The target, an HTH iclR-type domain-containing protein from Myxococcota (possibly a single domain of it): MTTHKRTTSEEAIALLGSVHELSRANLPIDLGVLAGRLGWGVGRVIRVLSHLEKKGLADRGRCRLSLAGLAVATMLEASRATAAA

The starting binder, a nanobody numbered sequentially rather than by an antibody scheme: QVQLQQSGGGLVQAGGSLRLSCAASGRTDRIVEMGWFRQAPGKEREFVGGIKLSNGRITYADSVRGRFTISRDDAKATVYLQMNSLKPEDTAVYYCATLNEYPTGGYYRYNIIWGQGTQVTVSS

Here is the predicted structure of the unmutated complex.
């Protein structure tokens, strides 16, 4: 399925964060779980995950972050903690 | 269980080259990505580069792109980091990392296994 919609930074950040949280919690990760957590349709999850894969940050087929993606997710997590303070 | 053994590293002058290696043993069938991170004194550990084993796709951090090259030994679970045109800011402890996949109940779980680290010091 090909989508023409452009992926925003906010969408990429949200998906990175959700995959990272599930991974840290040792929880199963699949398209349906991600869709439910984000309040997105599965097609939107696929589009954003494909965008991350093109940037080398994720593996779409496995619904996981790459090592590069984990580094980005960790950095973003630290930024969120600082902002909340 | 995956165990990592790093080798290489040391002291080199700016402009020089070094090659690091990382050999994985144990349940290497679980490894889906291998890569390198580094940590300079007083800084957080940062991504350097990684290779997905399924398709050979390599991703580099911008700070090392064009100077560092990742390669692998197809016959072994071993990854290399060739570091060229080294700069003093490349001074750090370099860690090999593996991303490991565990099938569980129709899903996958993932963890990272870290190597012991090897010091790279680039003098001007």

The site combines a hydrophobic patch on the target (Leu67, Ala68, Leu70), a charged stretch (Glu53 to Arg64) and a loop around Asn26 and Pro28. At the outset, binder Phe37, Phe47, Leu99 and Ile112 gather around target Leu67. Binder Glu33 and Glu101 form salt bridges with target Arg64 and Arg62 respectively, and the binder's CDR3 reaches across to the Asn26 loop. All structures and binding outcomes here are computed predictions, and none is an experimental measurement.

When p.Glu101Gln is introduced into the starting binder, the first working design, the predicted complex is weaker. Glutamine keeps the shape of this CDR3 glutamate but not its charge. The salt bridge to target Arg62 disappears with no lasting contact in its place, and binder Tyr107 and Tyr108 lose their packing against target Asp30 and Arg62 respectively. The charge pair probably helps position the loop, and Glu101 stays.

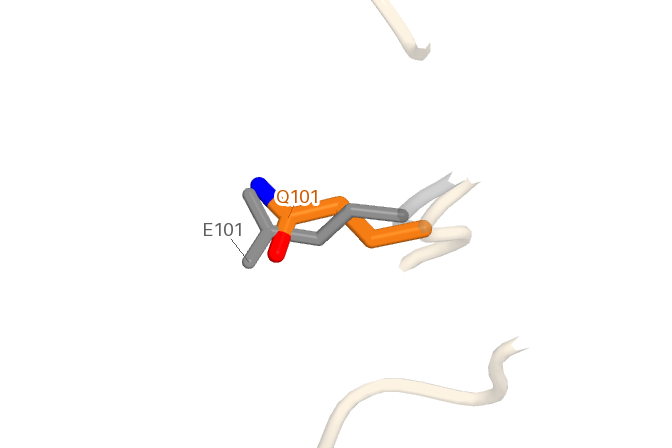
Close-up of p.Glu101Gln with the old binder laid onto the new pose, old side chain gray and new orange; target residues, blue in these close-ups, are too distant to be drawn here. These views use one predicted model apiece and draw its polar contacts as dashes; the text goes by what most predictions agree on, which may be fewer bonds.

The predicted outcome for p.Gly35Tyr, against the working design, is a large loss. Gly35, in CDR1, only grazes target Leu67, and with tyrosine there the binder cannot be placed reliably. A glycine next to a protruding leucine may be providing room that an aromatic ring would take away. The substitution is dropped.

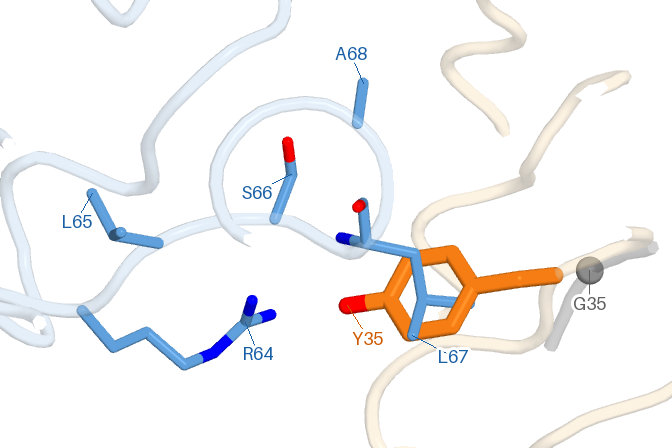
p.Gly35Tyr laid onto the earlier design's pose, with target Arg64 through Ala68.

The binder with p.Tyr107Ser is predicted to be comparable to the working design. Like the CDR3 tyrosine, serine touches target Pro28 and hydrogen-bonds to Asp30, though it no longer packs against the latter. Binder Thr104 now meets target Pro28, while binder Tyr108 and Tyr110 engage target Ile29. These new contacts may compensate for the missing ring, but without a gain Tyr107 is retained.

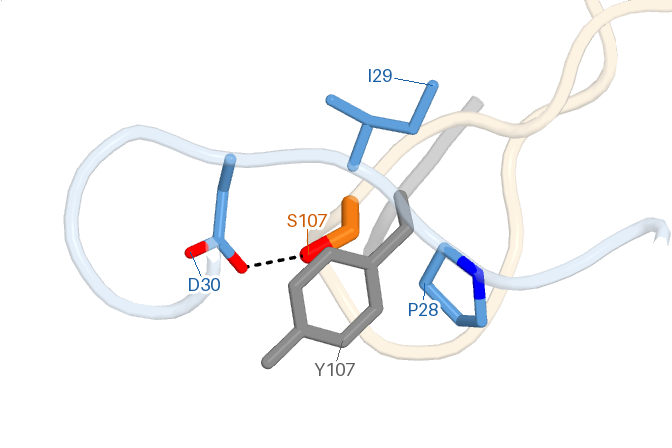
p.Tyr107Ser with target Pro28, Ile29 and Asp30.

With p.Glu101Val, the modelled complex is much weaker. A short, branched hydrocarbon cannot reproduce the salt bridge to target Arg62, and no dependable binding mode emerges. The working design is unchanged.

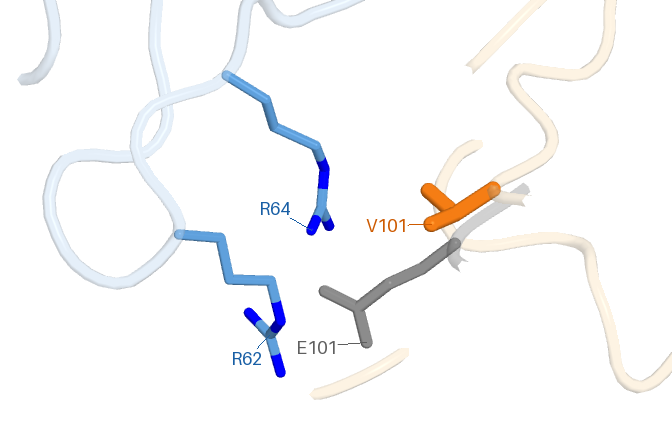
p.Glu101Val with target Arg62 and Arg64.

For p.Glu33Lys + p.Tyr110Ser + p.Ile112Leu, the computed result is a large loss, with the binder's position left uncertain. In CDR1, lysine reverses the charge that paired with target Arg64. In CDR3, serine removes a tyrosine that lay against target Arg64 and hydrogen-bonded to the backbone of Arg62, while leucine reshapes the contact with target Leu67 and Leu70. Charge reversal is a plausible cause, but this variant cannot separate the substitutions, and none is kept.

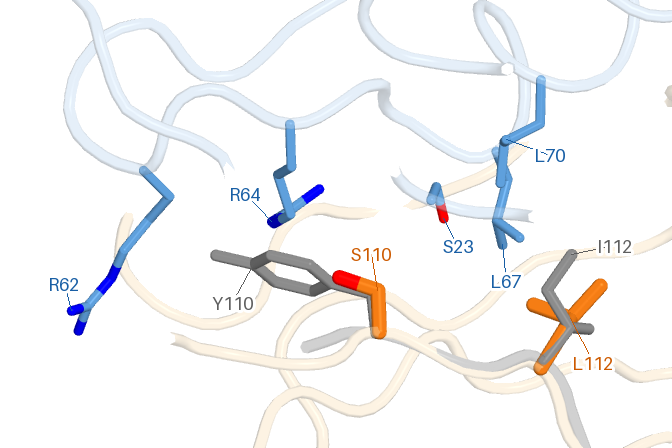
p.Tyr110Ser and p.Ile112Leu laid onto the earlier design's pose, with target Ser23, Arg62, Arg64, Leu67 and Leu70.

The binder carrying p.Glu101Ala is expected to bind far more weakly than the working design. Alanine has neither the reach nor the charge to pair with target Arg62, and no trustworthy complex is found. Glutamine, valine and alanine all fall short, which points to the carboxylate itself. Glutamine may do least harm because it preserves length and polarity. Glu101 remains.

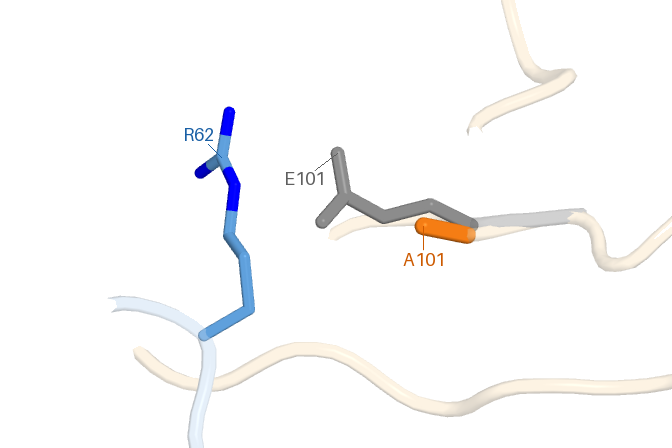
p.Glu101Ala laid onto the earlier design's pose, with target Arg62.

When p.Glu33Gln is introduced, the predicted complex is much weaker, and its geometry is unresolved. Glu33 pairs with target Arg64, rests against Ser66 and Leu67, and hydrogen-bonds to the Leu67 backbone. An amide of the same size could in principle keep the packing and the hydrogen bond, so the negative charge appears to matter. The variant is set aside.

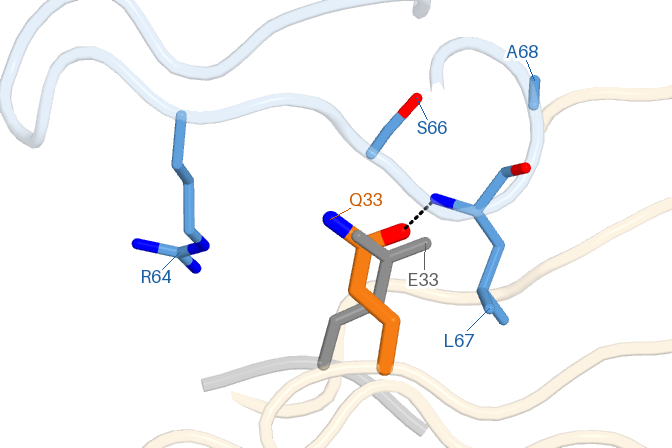
p.Glu33Gln with target Arg64, Ser66, Leu67 and Ala68.

The modelled outcome for p.Glu33Arg + p.Arg57Lys + p.Arg109Thr is a large loss, without a reliable placement. Arginine at binder position 33 would confront target Arg64 with a like charge. The other substitutions alter a faint CDR2 contact with target Glu53 and shorten a CDR3 residue that touches and hydrogen-bonds to target Asn26. Losing Glu33 could suffice, but the individual effects are unknown, and all are discarded.

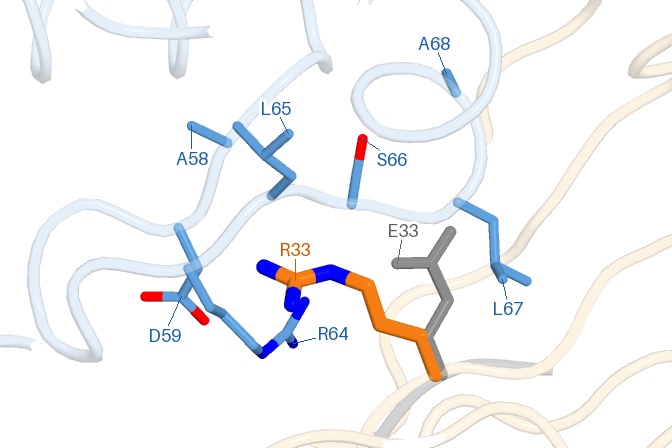
p.Glu33Arg laid onto the earlier design's pose, with target Ala58, Asp59 and Arg64 through Ala68.

The binder with p.Glu33Ile ranks far below the working design in predicted binding and finds no settled orientation. Isoleucine might seem suited to the neighbouring target Leu67, but it can neither pair with Arg64 nor accept a hydrogen bond through its side chain. The position seems to need an acid even beside a hydrophobic patch, so Glu33 stays.

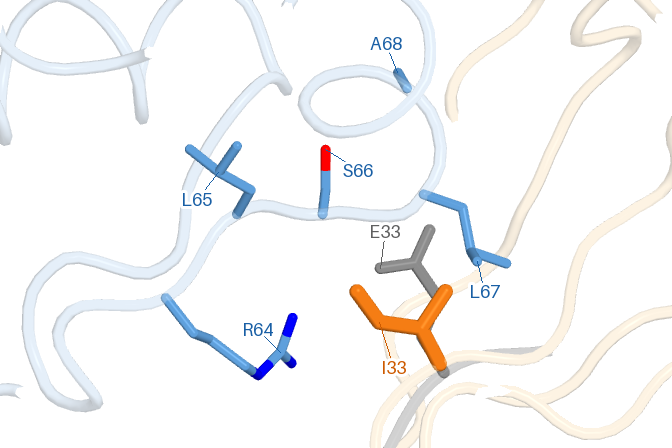
p.Glu33Ile laid onto the earlier design's pose, with target Arg64 through Ala68.

Introducing p.Lys52Arg makes the predicted complex tighter. The CDR2 lysine only brushes target Asp59. Arginine lies against that residue, forms a salt bridge with target Glu53 and hydrogen-bonds to the backbone of Ala58. Its longer reach and broad guanidinium group probably let it serve several partners at once, outweighing the nearby positive charge of target Arg64. This variant becomes the working design.

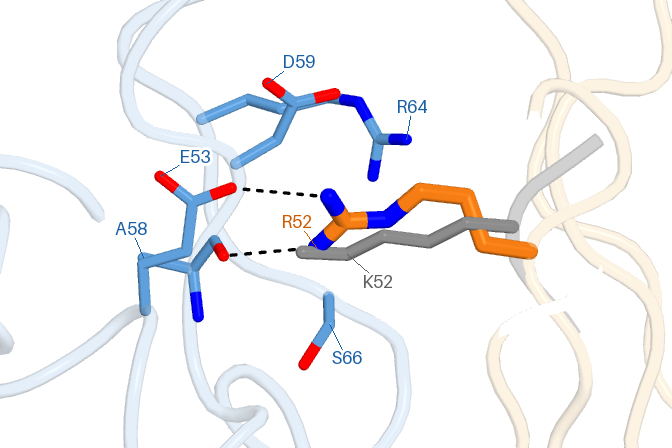
p.Lys52Arg with target Glu53, Ala58, Asp59, Arg64 and Ser66.

The computed outcome for p.Tyr110Leu is a large loss against this new working design. Leucine still touches target Arg64, as tyrosine did, but the surroundings shift. Binder Arg57 loses a hydrogen bond to the backbone of target Lys54, binder Leu99 moves from target Arg64 to Ser66, and binder Glu101 gains a salt bridge with Arg64. These exchanges do not readily explain so large a drop, although an aromatic face may suit arginine better than an aliphatic chain does. Tyr110 is kept.

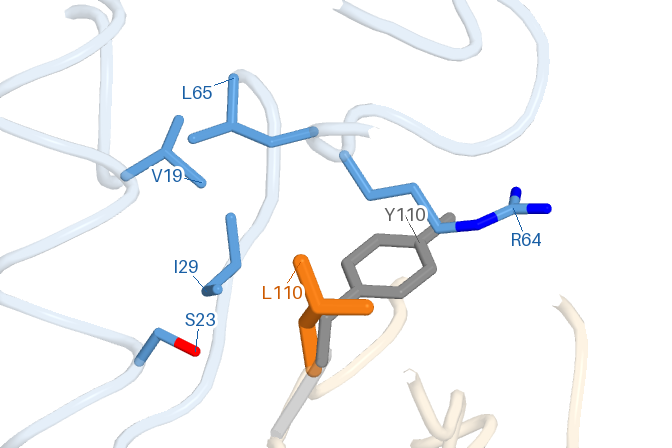
p.Tyr110Leu, the old binder laid onto the new pose, with target Val19, Ser23, Ile29, Arg64 and Leu65.

The binder with p.Ile112Leu is predicted to match the working design. Isoleucine touches target Leu67 and Leu70, whereas leucine reaches only Leu67, and binder Leu99 loses its own contact with that residue. The patch appears to tolerate either isomer, which makes this substitution an unlikely main cause of the earlier loss alongside p.Glu33Lys + p.Tyr110Ser. Ile112 remains.

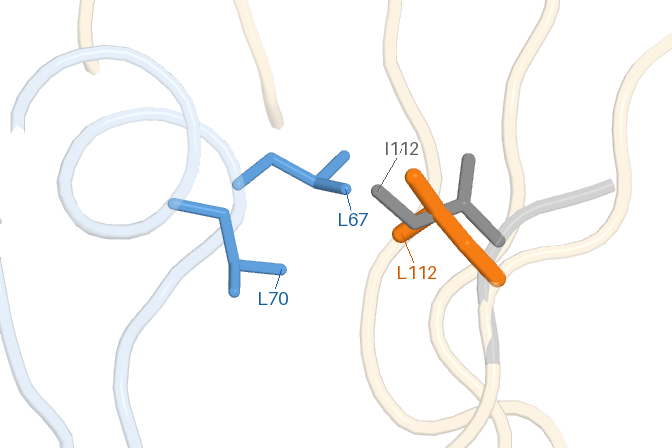
p.Ile112Leu with target Leu67 and Leu70.

When p.Arg109Ala is introduced, the modelled complex is tighter. Arginine rested against target Asn26, which alanine hardly reaches, but contacts form elsewhere. Binder Tyr107 hydrogen-bonds to the backbone of target Asn26, the backbone of binder Tyr108 bonds to target Arg64, and binder Val32 meets target Arg62. Target Arg64 meanwhile loses its contact with binder Leu99 and is no longer close to binder Arg52. Removing a long cation may let the binder settle better on an arginine-rich surface. Ala109 joins the working design.

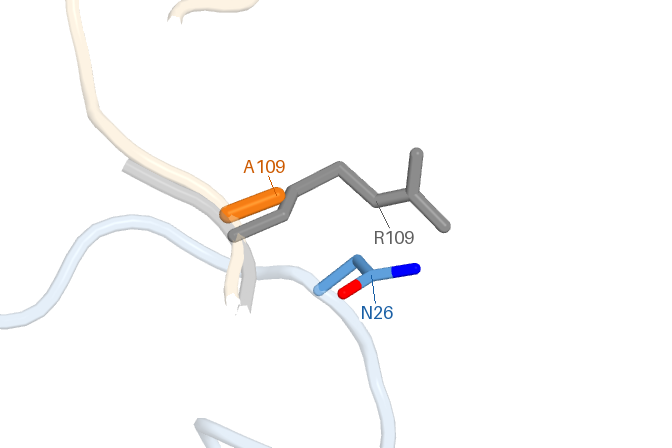
p.Arg109Ala with target Asn26.

The predicted result of p.Arg52Lys + p.Thr104Val + p.Tyr108Pro is a large loss. Lysine gives up the arginine's salt bridge and backbone hydrogen bond, only skimming target Glu53 and Asp59. Val104 comes faintly into contact with target Asn26, where threonine had no steady partner. Pro108 loses the backbone hydrogen bond to target Arg64 and restricts the shape of CDR3. The reversion at position 52 probably contributes, but the shares cannot be assigned, and nothing is carried forward.

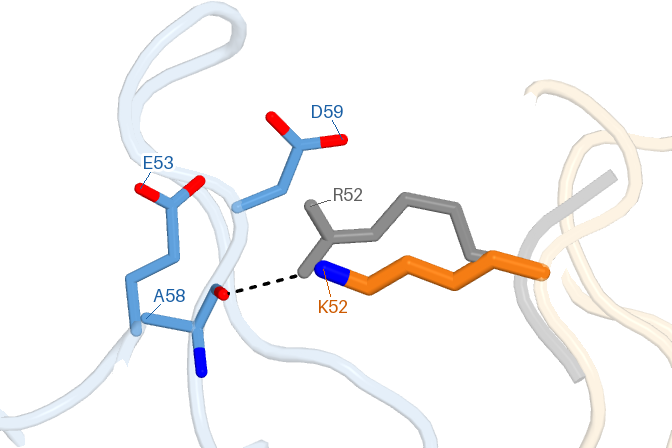
p.Arg52Lys with target Glu53, Ala58 and Asp59.

The binder with p.Ser54Asp + p.Ala109Val + p.Asn111Pro is predicted to bind more strongly than the working design. In CDR2, aspartate turns serine's glancing contact with target Arg62 into a salt bridge, though it also sits near the like-charged target Asp59. Val109 restores packing against target Asn26 without a charge. Pro111, like the asparagine before it, has no steady target contact, so any effect is presumably on loop shape. Binder Arg52 loses its hydrogen bond to target Ala58 and now lies near target Arg62. The gain belongs to the set as a whole, and all three enter the working design.

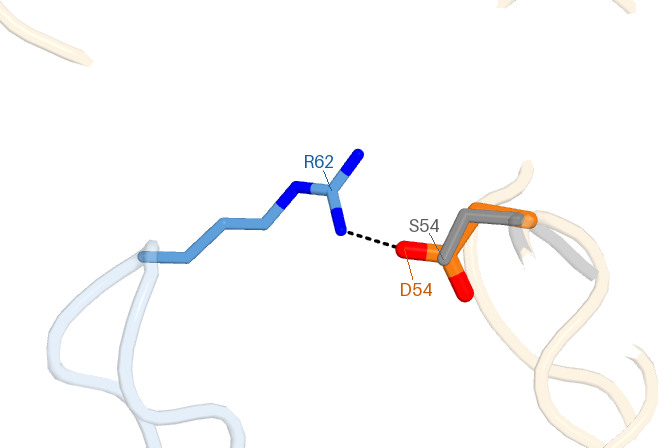
p.Ser54Asp with target Arg62.

With p.Leu99Val, the predicted complex is no different in strength. The shorter CDR3 side chain still reaches target Leu67, suggesting that hydrophobic character matters more here than exact length. Leu99 is retained.

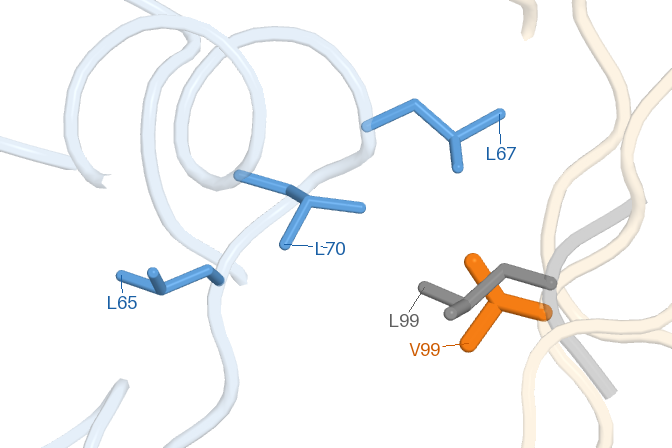
p.Leu99Val with target Leu65, Leu67 and Leu70.

The computed outcome for p.Tyr110Gln is a large loss. Tyrosine now lies against both target Arg62 and Arg64, whereas glutamine keeps only Arg64, and binder Tyr107 loses touch with target Leu27. Since both a hydrophobic and a polar replacement fare badly, the flat aromatic ring is the likely requirement, perhaps through cation–π interactions. Tyr110 stays.

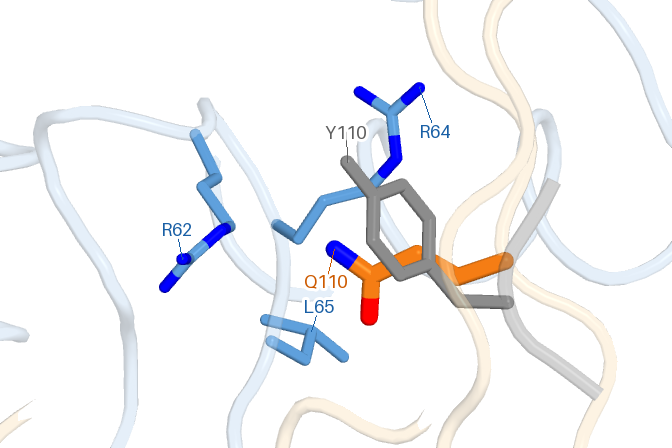
p.Tyr110Gln with target Arg62, Arg64 and Leu65.

The best design overall differs from the start by p.Lys52Arg + p.Ser54Asp + p.Arg109Val + p.Asn111Pro. It is predicted to bind far better than the starting nanobody, with a confidently modelled interface.

Its sequence: QVQLQQSGGGLVQAGGSLRLSCAASGRTDRIVEMGWFRQAPGKEREFVGGIRLDNGRITYADSVRGRFTISRDDAKATVYLQMNSLKPEDTAVYYCATLNEYPTGGYYVYPIIWGQGTQVTVSS

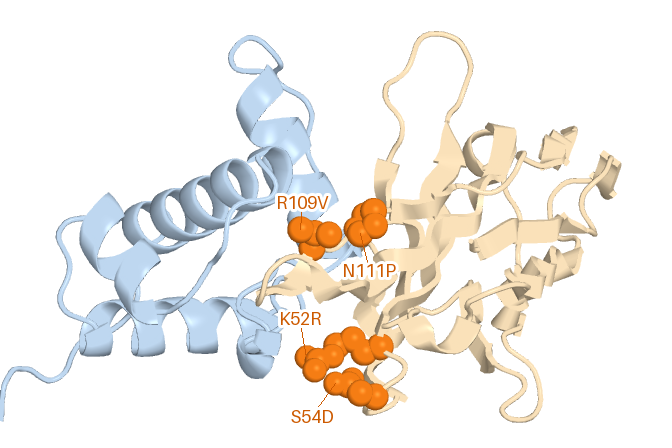
The whole final complex, target pale blue and binder pale orange, with side chains that differ from the start shown as orange spheres.

The predictions favor a binder that encloses target Leu67 in hydrophobic side chains and matches the charges beside it. Binder Phe37, Phe47, Ala97, Leu99 and Ile112 supply the enclosure, with valine tolerated at 99 and leucine at 112. The two phenylalanines and Ala97 are untested. Binder position 33 favors glutamate, which in the final model hydrogen-bonds to the backbone of target Leu67 even though its initial salt bridge with Arg64 is no longer seen.

Target Arg62 is best met by binder Glu101, joined by Asp54, whose separate contribution is unknown. Target Glu53 and Asp59 favor arginine over lysine at binder position 52, and target Arg62 and Arg64 favor tyrosine at 110. Facing the target's Asn26 loop, the models prefer a small, uncharged residue at binder position 109, and accept serine as well as tyrosine at 107 in the starting background. They disfavor removing the negative charge at 33 or 101, replacing the ring at 110, and filling the space at Gly35 with a side chain as bulky as tyrosine.